Our target was the double-stranded RNA-binding domain of double-stranded RNA-binding protein 1 from rice, a small fold whose family recognizes paired RNA. The binder was a nanobody. Every structure I describe was computed, and every verdict on binding is a prediction read from a modelled interface, not a measurement.

The target sequence: SYKNLLQELAQKHGFSLPVYSTTSDGSVQVPMFKSTVVFQDGSFQGEPANTKKQAEMNAARVAFQHFED

The starting nanobody, numbered straight along the chain: QVQLVESGGGLVQAGGSLRLSCAASGITFSLYSMAWYRQDPGKQRALVARIFRRGPTQYDDSVKGRFTISRDNAKNTVHLQMNSLKPEDTAVYYCNADSFRLGLDYWGQGTQVTVSS

Predicted starting complex, target first:
Amino acid sequence: SYKNLLQELAQKHGFSLPVYSTTSDGSVQVPMFKSTVVFQDGSFQGEPANTKKQAEMNAARVAFQHFED
Amino acid sequence: QVQLVESGGGLVQAGGSLRLSCAASGITFSLYSMAWYRQDPGKQRALVARIFRRGPTQYDDSVKGRFTISRDNAKNTVHLQMNSLKPEDTAVYYCNADSFRLGLDYWGQGTQVTVSS
């Protein structure tokens, strides 16, 4: 997963581990989560998702792609 | 076969500048993060600067503001501009190419930088 890849990138290069923050902006019927990951000198916001787990994965993908893809 | 060839080292007075160059061959250069490491006698190599595939950079705190890493993917080169040099910058500097996805890394043979007071 991109969360695992981002953590491995941090460990390989001696960075502080990624820190996720997630906000909720939806209803019980249509949940909406948006996550931001702080990693190295950057802050990376992912696409909204219906679960916190997927929102965090979306943020991790943006961060990882910024460095490697 | 893979080669990383460093150049640009030498003797310089404190406060001076040097520009290190590393020419890479035998790899698809754009797939690698490039870095400069230094080695003091009896110690392990230590990161000085890295430039990732997509352009982000990482510097050791002792060189921030004085050294600049850059890469030219068209020429397969990485450079370290070393300004405001101090005697404590004296070391052997090594070029490193590292692919996170491929799990491969390569090293040059090193170039000596000597900063006199």

The modelled site lay on two stretches of the target. One was a helix carrying E8, L9, K12 and H13, with F15 in the loop just after it. The other was the chain's far end, F64 through D69. It was a mixed surface, with greasy patches from L9, F15, F64 and F67, a positive charge on K12, and negative charges on E68 and D69. In the starting design, the binder's CDR2 reached both stretches: F52 sat against H13, F15 and F67, while R53 and R54 met the E68 and D69 end. In CDR3, D98 paired with K12, F100 lay against E8, L9, K12 and F64, and R101 paired with D69. That was our first parent.

## Variant 1: F52I + R54K

Our calculations indicated that F52I + R54K strongly disfavored complex formation with the target, so the parent stayed. F52 had packed on H13, F15 and F67, and R54 had lain along H66 to D69 with hydrogen bonds to the backbone of F67 and D69. The variant gave no trustworthy pose. Isoleucine has no aromatic ring and lysine has fewer hydrogen-bonding groups than arginine; either may have hurt.

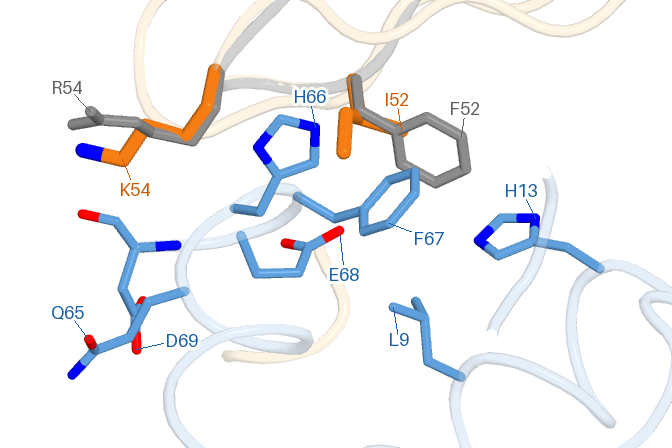
Close-up of F52I and R54K laid onto the earlier pose, old side chains gray, new ones orange, and target residues including H13, F67, E68 and D69 blue. The close-ups each come from a single predicted structure, whose polar contacts are dashed; the discussion ignores those that don't recur across predictions.

## Variant 2: F52Y + D98E

Following F52Y + D98E, the predicted affinity of the binder for the target increased relative to the parent. Y52 kept the packing on H13, F15 and F67 and added a hydrogen bond to H13. E98 held the salt bridge to K12 and also hydrogen-bonded H13, while R50 lost its own bond to H13. Probably the extra polar groups helped, but the two mutations were not separated. Both went into the new parent.

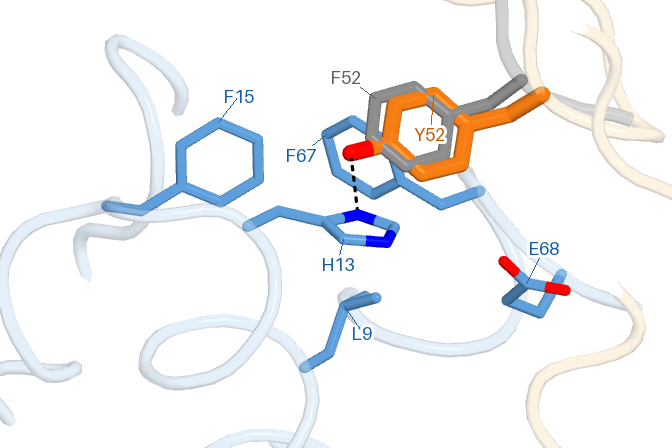
Close-up of F52Y beside target residues L9, H13, F15, F67 and E68.

## Variant 3: S33I

Next entry, S33I against the target: a predicted improvement on the parent. In CDR1, S33 had hydrogen-bonded the target's E68; I33 packed on E68 instead. Elsewhere, Y52 now also touched L9, and the backbone of R53 gained a hydrogen bond to E68. The larger, greasier side chain plausibly made up for the lost polar contact. This mutation was made alone, so the gain was its own, and I33 was carried forward.

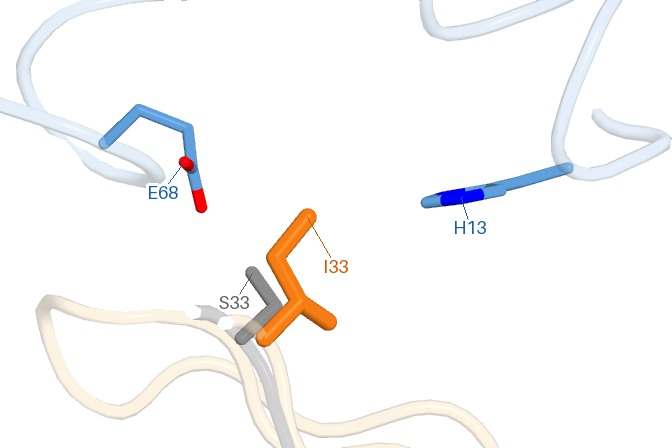
Close-up of S33I with target residues H13 and E68.

## Variant 4: R54Y

The R54Y variant was predicted to be a much weaker binder than the parent, which therefore stood. R54 had packed on H66, F67, E68 and D69 and shared a backbone-to-backbone hydrogen bond with F67. With tyrosine, the model found no dependable arrangement. Tyrosine is bulky but carries no positive charge to set against E68 and D69, which is a likely reason for the loss.

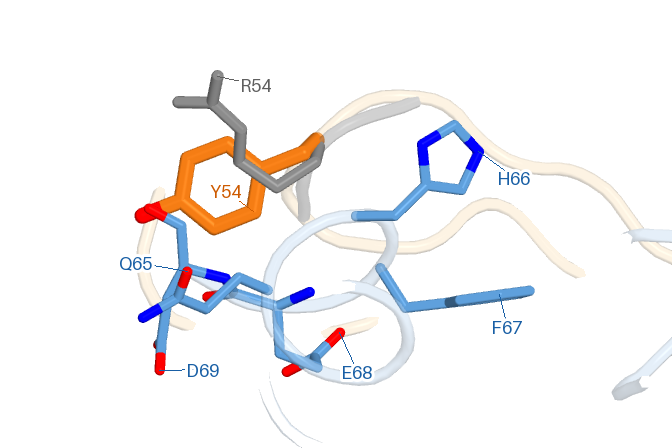
Close-up of R54Y laid onto the earlier pose, near target residues H66, F67, E68 and D69.

## Variant 5: R53Y + P56G

Our calculations indicated that R53Y + P56G strongly disfavored complex formation with the target, and neither mutation was kept. R53 had formed a salt bridge with D69, packed on E68, and hydrogen-bonded with E68 and F67. P56 had covered H66 and F67. No reliable pose came back. Tyrosine cannot replace arginine's charge, and glycine has no side chain to pack, so both changes are suspects.

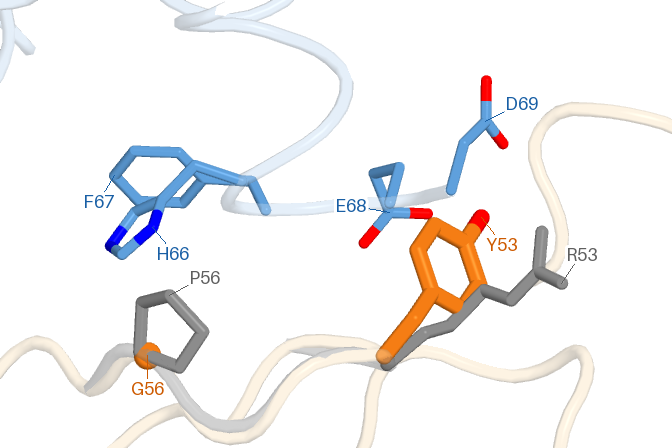
Close-up of R53Y and P56G laid onto the earlier pose, with target residues H66, F67, E68 and D69.

## Variant 6: I33L + R54S

With the parent as reference, predicted affinity after I33L + R54S fell sharply, and the parent was unchanged. I33 had packed on E68, and R54 had spanned H66 to D69. The modelled complex could not be placed with confidence. Serine is short and uncharged, so it could hardly replace arginine here. Leucine is the same size as isoleucine, and this pairing could not tell us whether its different shape mattered.

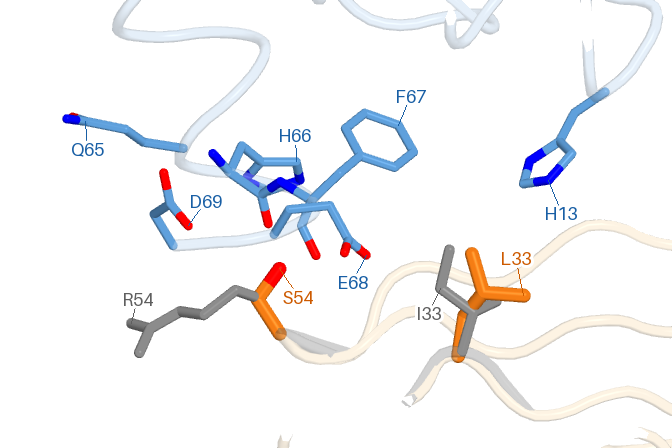
Close-up of I33L and R54S laid onto the earlier pose, near target residues H13, H66, F67, E68 and D69.

## Variant 7: R50P + T57E

Entry R50P + T57E against the target: a large predicted regression from the parent, so both were dropped. R50 had packed on H13, and the backbone of T57 had hydrogen-bonded Q40 in a target loop. Neither contact could be read afterwards, for want of a confident pose. Proline is much smaller than arginine and may have left H13 poorly covered, but T57E could equally have contributed.

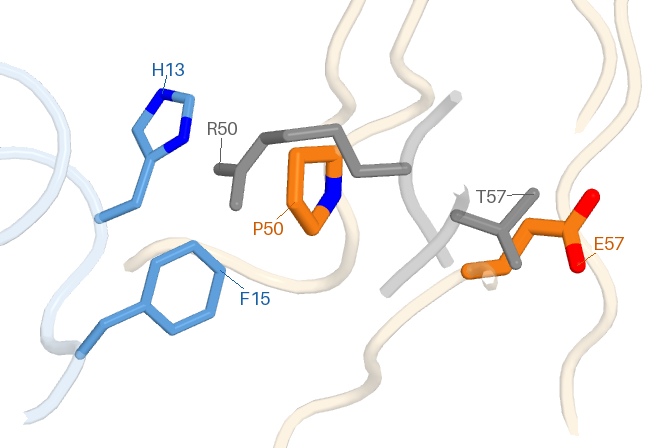
Close-up of R50P and T57E with target residues H13 and F15.

## Variant 8: R101I

The R101I variant was, by prediction, a far weaker binder than the parent, and R101 was retained. R101 had made a salt bridge with D69. I101 packed on F64 but could not pair with that acid. Y52 also lost its contact with L9, and R53 its backbone hydrogen bond to E68. Since this was a single mutation, the missing charge is the natural suspect: greasy contact with F64 did not compensate.

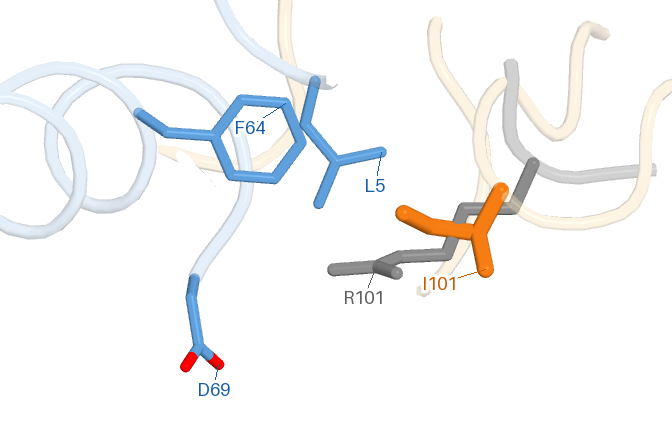
Close-up of R101I with target residues L5, F64 and D69.

## Variant 9: L31S + S99N

Our calculations indicated that L31S + S99N favored complex formation with the target, and both mutations joined the parent. Neither position, one in CDR1 and one in CDR3, had a steady target contact before or after. What did appear was a salt bridge from the binder's D105 to the target's K12. The contacts do not explain how these mutations brought that about, or which of them mattered.

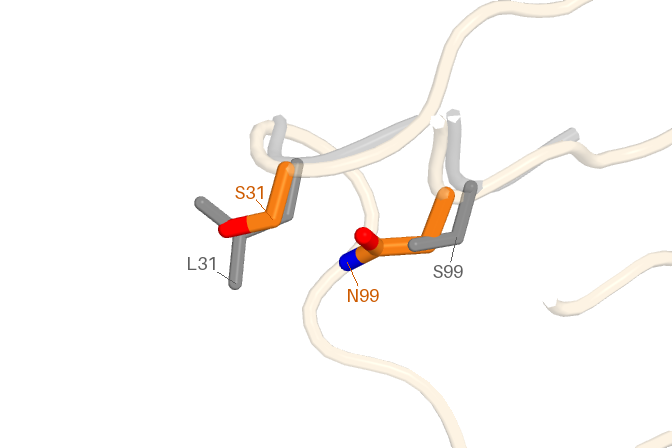
Close-up of L31S and S99N, with no target residue near enough to be drawn.

## Variant 10: R53H + R54L

Following R53H + R54L, predicted affinity for the target dropped steeply against the parent, which held. R53 had paired with D69 and packed on E68; R54 had packed from H66 to D69 and hydrogen-bonded the backbone of D69. The variant yielded no pose worth reading. Leucine is uncharged and histidine is at most weakly charged near neutral pH, so the acidic end of the target probably lost its partners.

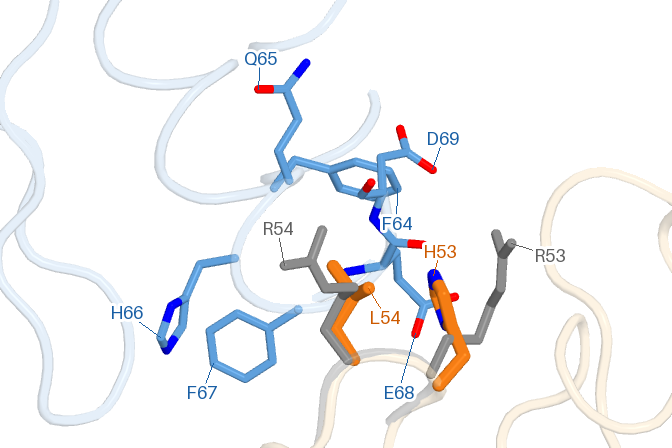
Close-up of R53H and R54L laid onto the earlier pose, near target residues F64, H66, F67, E68 and D69.

## Variant 11: R53Q + R54E

Entry R53Q + R54E against the target: a predicted regression from the parent, and a large one. The same two arginines were replaced, this time by a neutral side chain and a negative one. Again the model could not settle the complex, and the parent went on unaltered. Glutamate beside E68 and D69 would be expected to repel, though glutamine's share remained unknown.

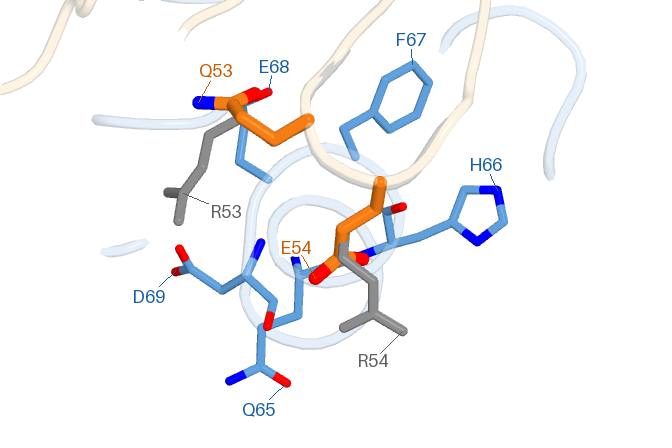
Close-up of R53Q and R54E laid onto the earlier pose, with target residues H66, F67, E68 and D69.

## Variant 12: R54S + F100I

The R54S + F100I variant was predicted to be a much weaker binder than the parent, so neither change was adopted. F100, in CDR3, had packed on E8, L9, K12 and F64, while R54 held the other end of the site. No firm pose emerged. Isoleucine is greasy but not aromatic, which may matter against F64; even so, R54S could have been enough by itself.

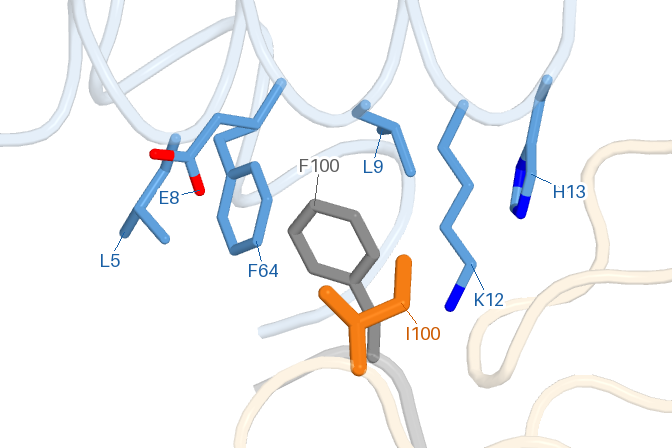
Close-up of F100I laid onto the earlier pose, near target residues E8, L9, K12 and F64.

## Variant 13: R54Y + R101K

Our calculations indicated that R54Y + R101K strongly disfavored complex formation with the target, leaving the parent as it was. R101 had packed on F64 and paired with D69. Lysine keeps the positive charge, yet no credible pose followed. R54Y had already failed alone on an earlier parent, so it may account for this result, and R101K could not be judged.

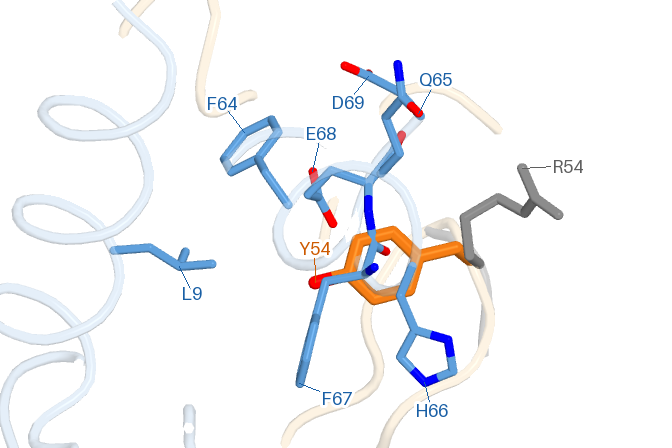
Close-up of R54Y laid onto the earlier pose, with target residues H66, F67, E68 and D69.

## Variant 14: I33P + R101K

With I33P + R101K, predicted affinity for the target decreased greatly relative to the parent, and both mutations were set aside. I33 had packed on E68, and R101 had bridged to D69 beside F64. The complex was not placed reliably. Proline is rigid and may have upset CDR1, but lysine's smaller hydrogen-bonding group is also a candidate.

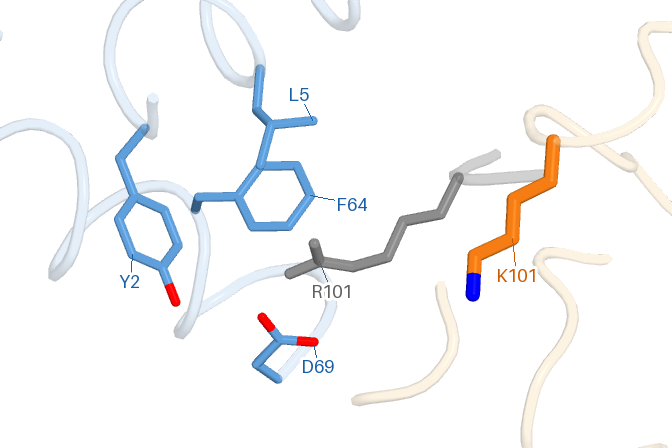
Close-up of R101K laid onto the earlier pose, near target residues Y2, L5, F64 and D69.

## Variant 15: R54F

Entry R54F against the target: a predicted regression from the parent, again large, so R54 stayed. This was a clean test of one position. Arginine had packed on H66, F67, E68 and D69 and hydrogen-bonded the backbone of D69. Phenylalanine offers an aromatic surface but neither charge nor side-chain hydrogen bonds, a plausible reason that no convincing pose was found.

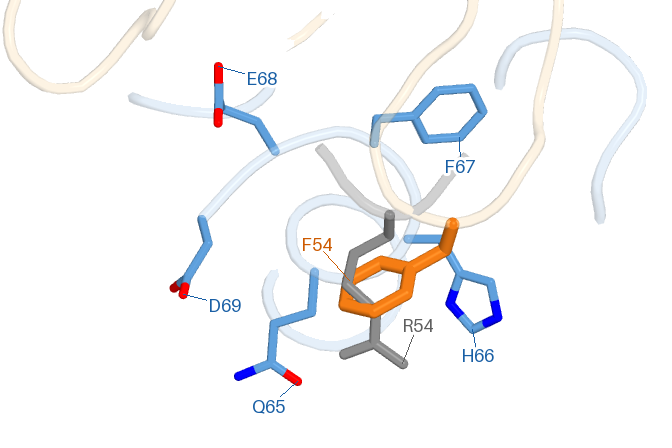
Close-up of R54F with target residues H66, F67, E68 and D69.

## Variant 16: Y52S + D105Y

The Y52S + D105Y variant was, on prediction, a far weaker binder than the parent, which was kept. Y52 had packed on L9, H13, F15 and F67 and hydrogen-bonded H13; D105 had paired with K12. The model lost its confident pose. Serine is too small to fill tyrosine's place, and tyrosine lacks the negative charge for K12. Which loss weighed more is open.

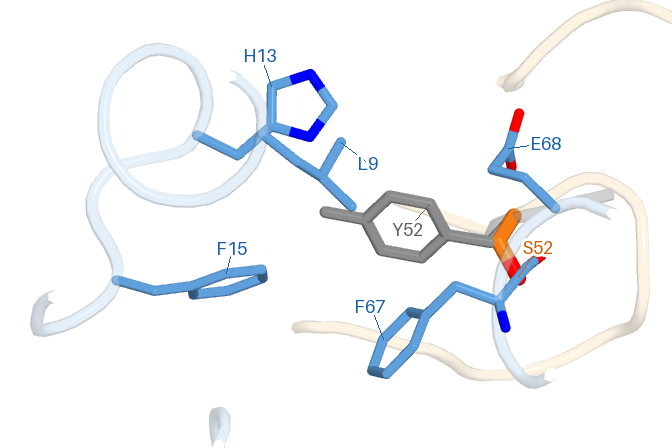
Close-up of Y52S laid onto the earlier pose, near target residues L9, H13, F15 and F67.

## Variant 17: E98Q + F100V

Our calculations indicated that E98Q + F100V strongly disfavored complex formation with the target, and the parent remained. E98 had bridged to K12 and hydrogen-bonded H13, while F100 had packed on E8, L9, K12 and F64. The new pose was too uncertain to interpret. Glutamine cannot form a salt bridge, and valine is smaller and has no ring, so either could have cost binding.

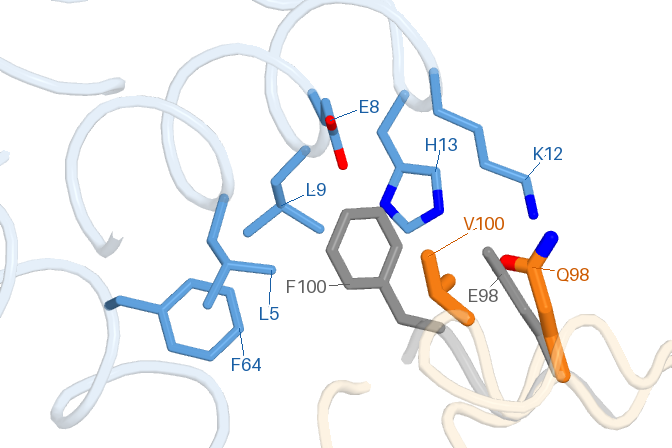
Close-up of E98Q and F100V laid onto the earlier pose, with target residues E8, L9, K12, H13 and F64.

## Variant 18: P56F + R101Y

Following P56F + R101Y, predicted affinity for the target fell heavily against the parent, and neither mutation was accepted. F56 still packed on H66 and F67, and Y101 still packed on F64. But Y101 had only a hydrogen bond to D69 where R101 had a salt bridge. Y52 also lost L9, and R53 lost backbone hydrogen bonds to F67 and E68. The missing charge may have contributed.

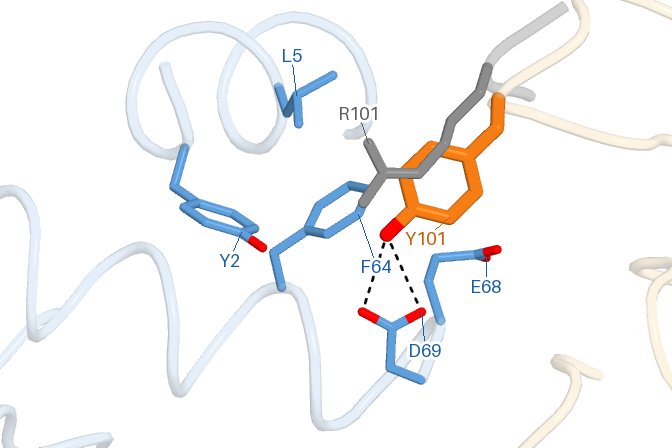
Close-up of R101Y with target residues F64, E68 and D69.

## What this target wants

The overall best was the parent that came out of L31S + S99N. It carried S33I, F52Y and D98E as well, and was predicted to be far better than the start.

Its sequence: QVQLVESGGGLVQAGGSLRLSCAASGITFSSYIMAWYRQDPGKQRALVARIYRRGPTQYDDSVKGRFTISRDNAKNTVHLQMNSLKPEDTAVYYCNAENFRLGLDYWGQGTQVTVSS

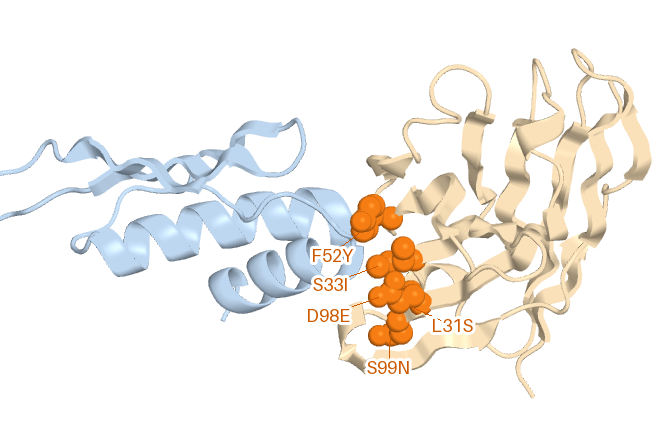
The whole final complex, target pale blue and binder pale orange, with the side chains that differ from the start shown as orange spheres.

For the target's acidic end, E68 and D69, the predictions favored arginine. R54 was the clearest case: tyrosine and phenylalanine each failed alone, and lysine, serine, leucine and glutamate failed in company. R101 was next, since isoleucine failed alone; lysine and tyrosine were tried only with partners. R53 looked important, but was never changed by itself.

For the middle of the site, around H13, F15 and F67, the predictions favored an aromatic side chain with a polar group at position 52, though F52Y arrived together with D98E. Near K12 they favored acids at 98 and 105, and an aromatic at 100, all tested only in pairs. At 33, isoleucine beat serine cleanly, while leucine and proline remained unresolved.

What the predictions advised against was trading the arginines facing E68 and D69 for neutral or acidic side chains, even greasy ones that could still pack. R50, P56 and T57 were best left alone until each is tested singly.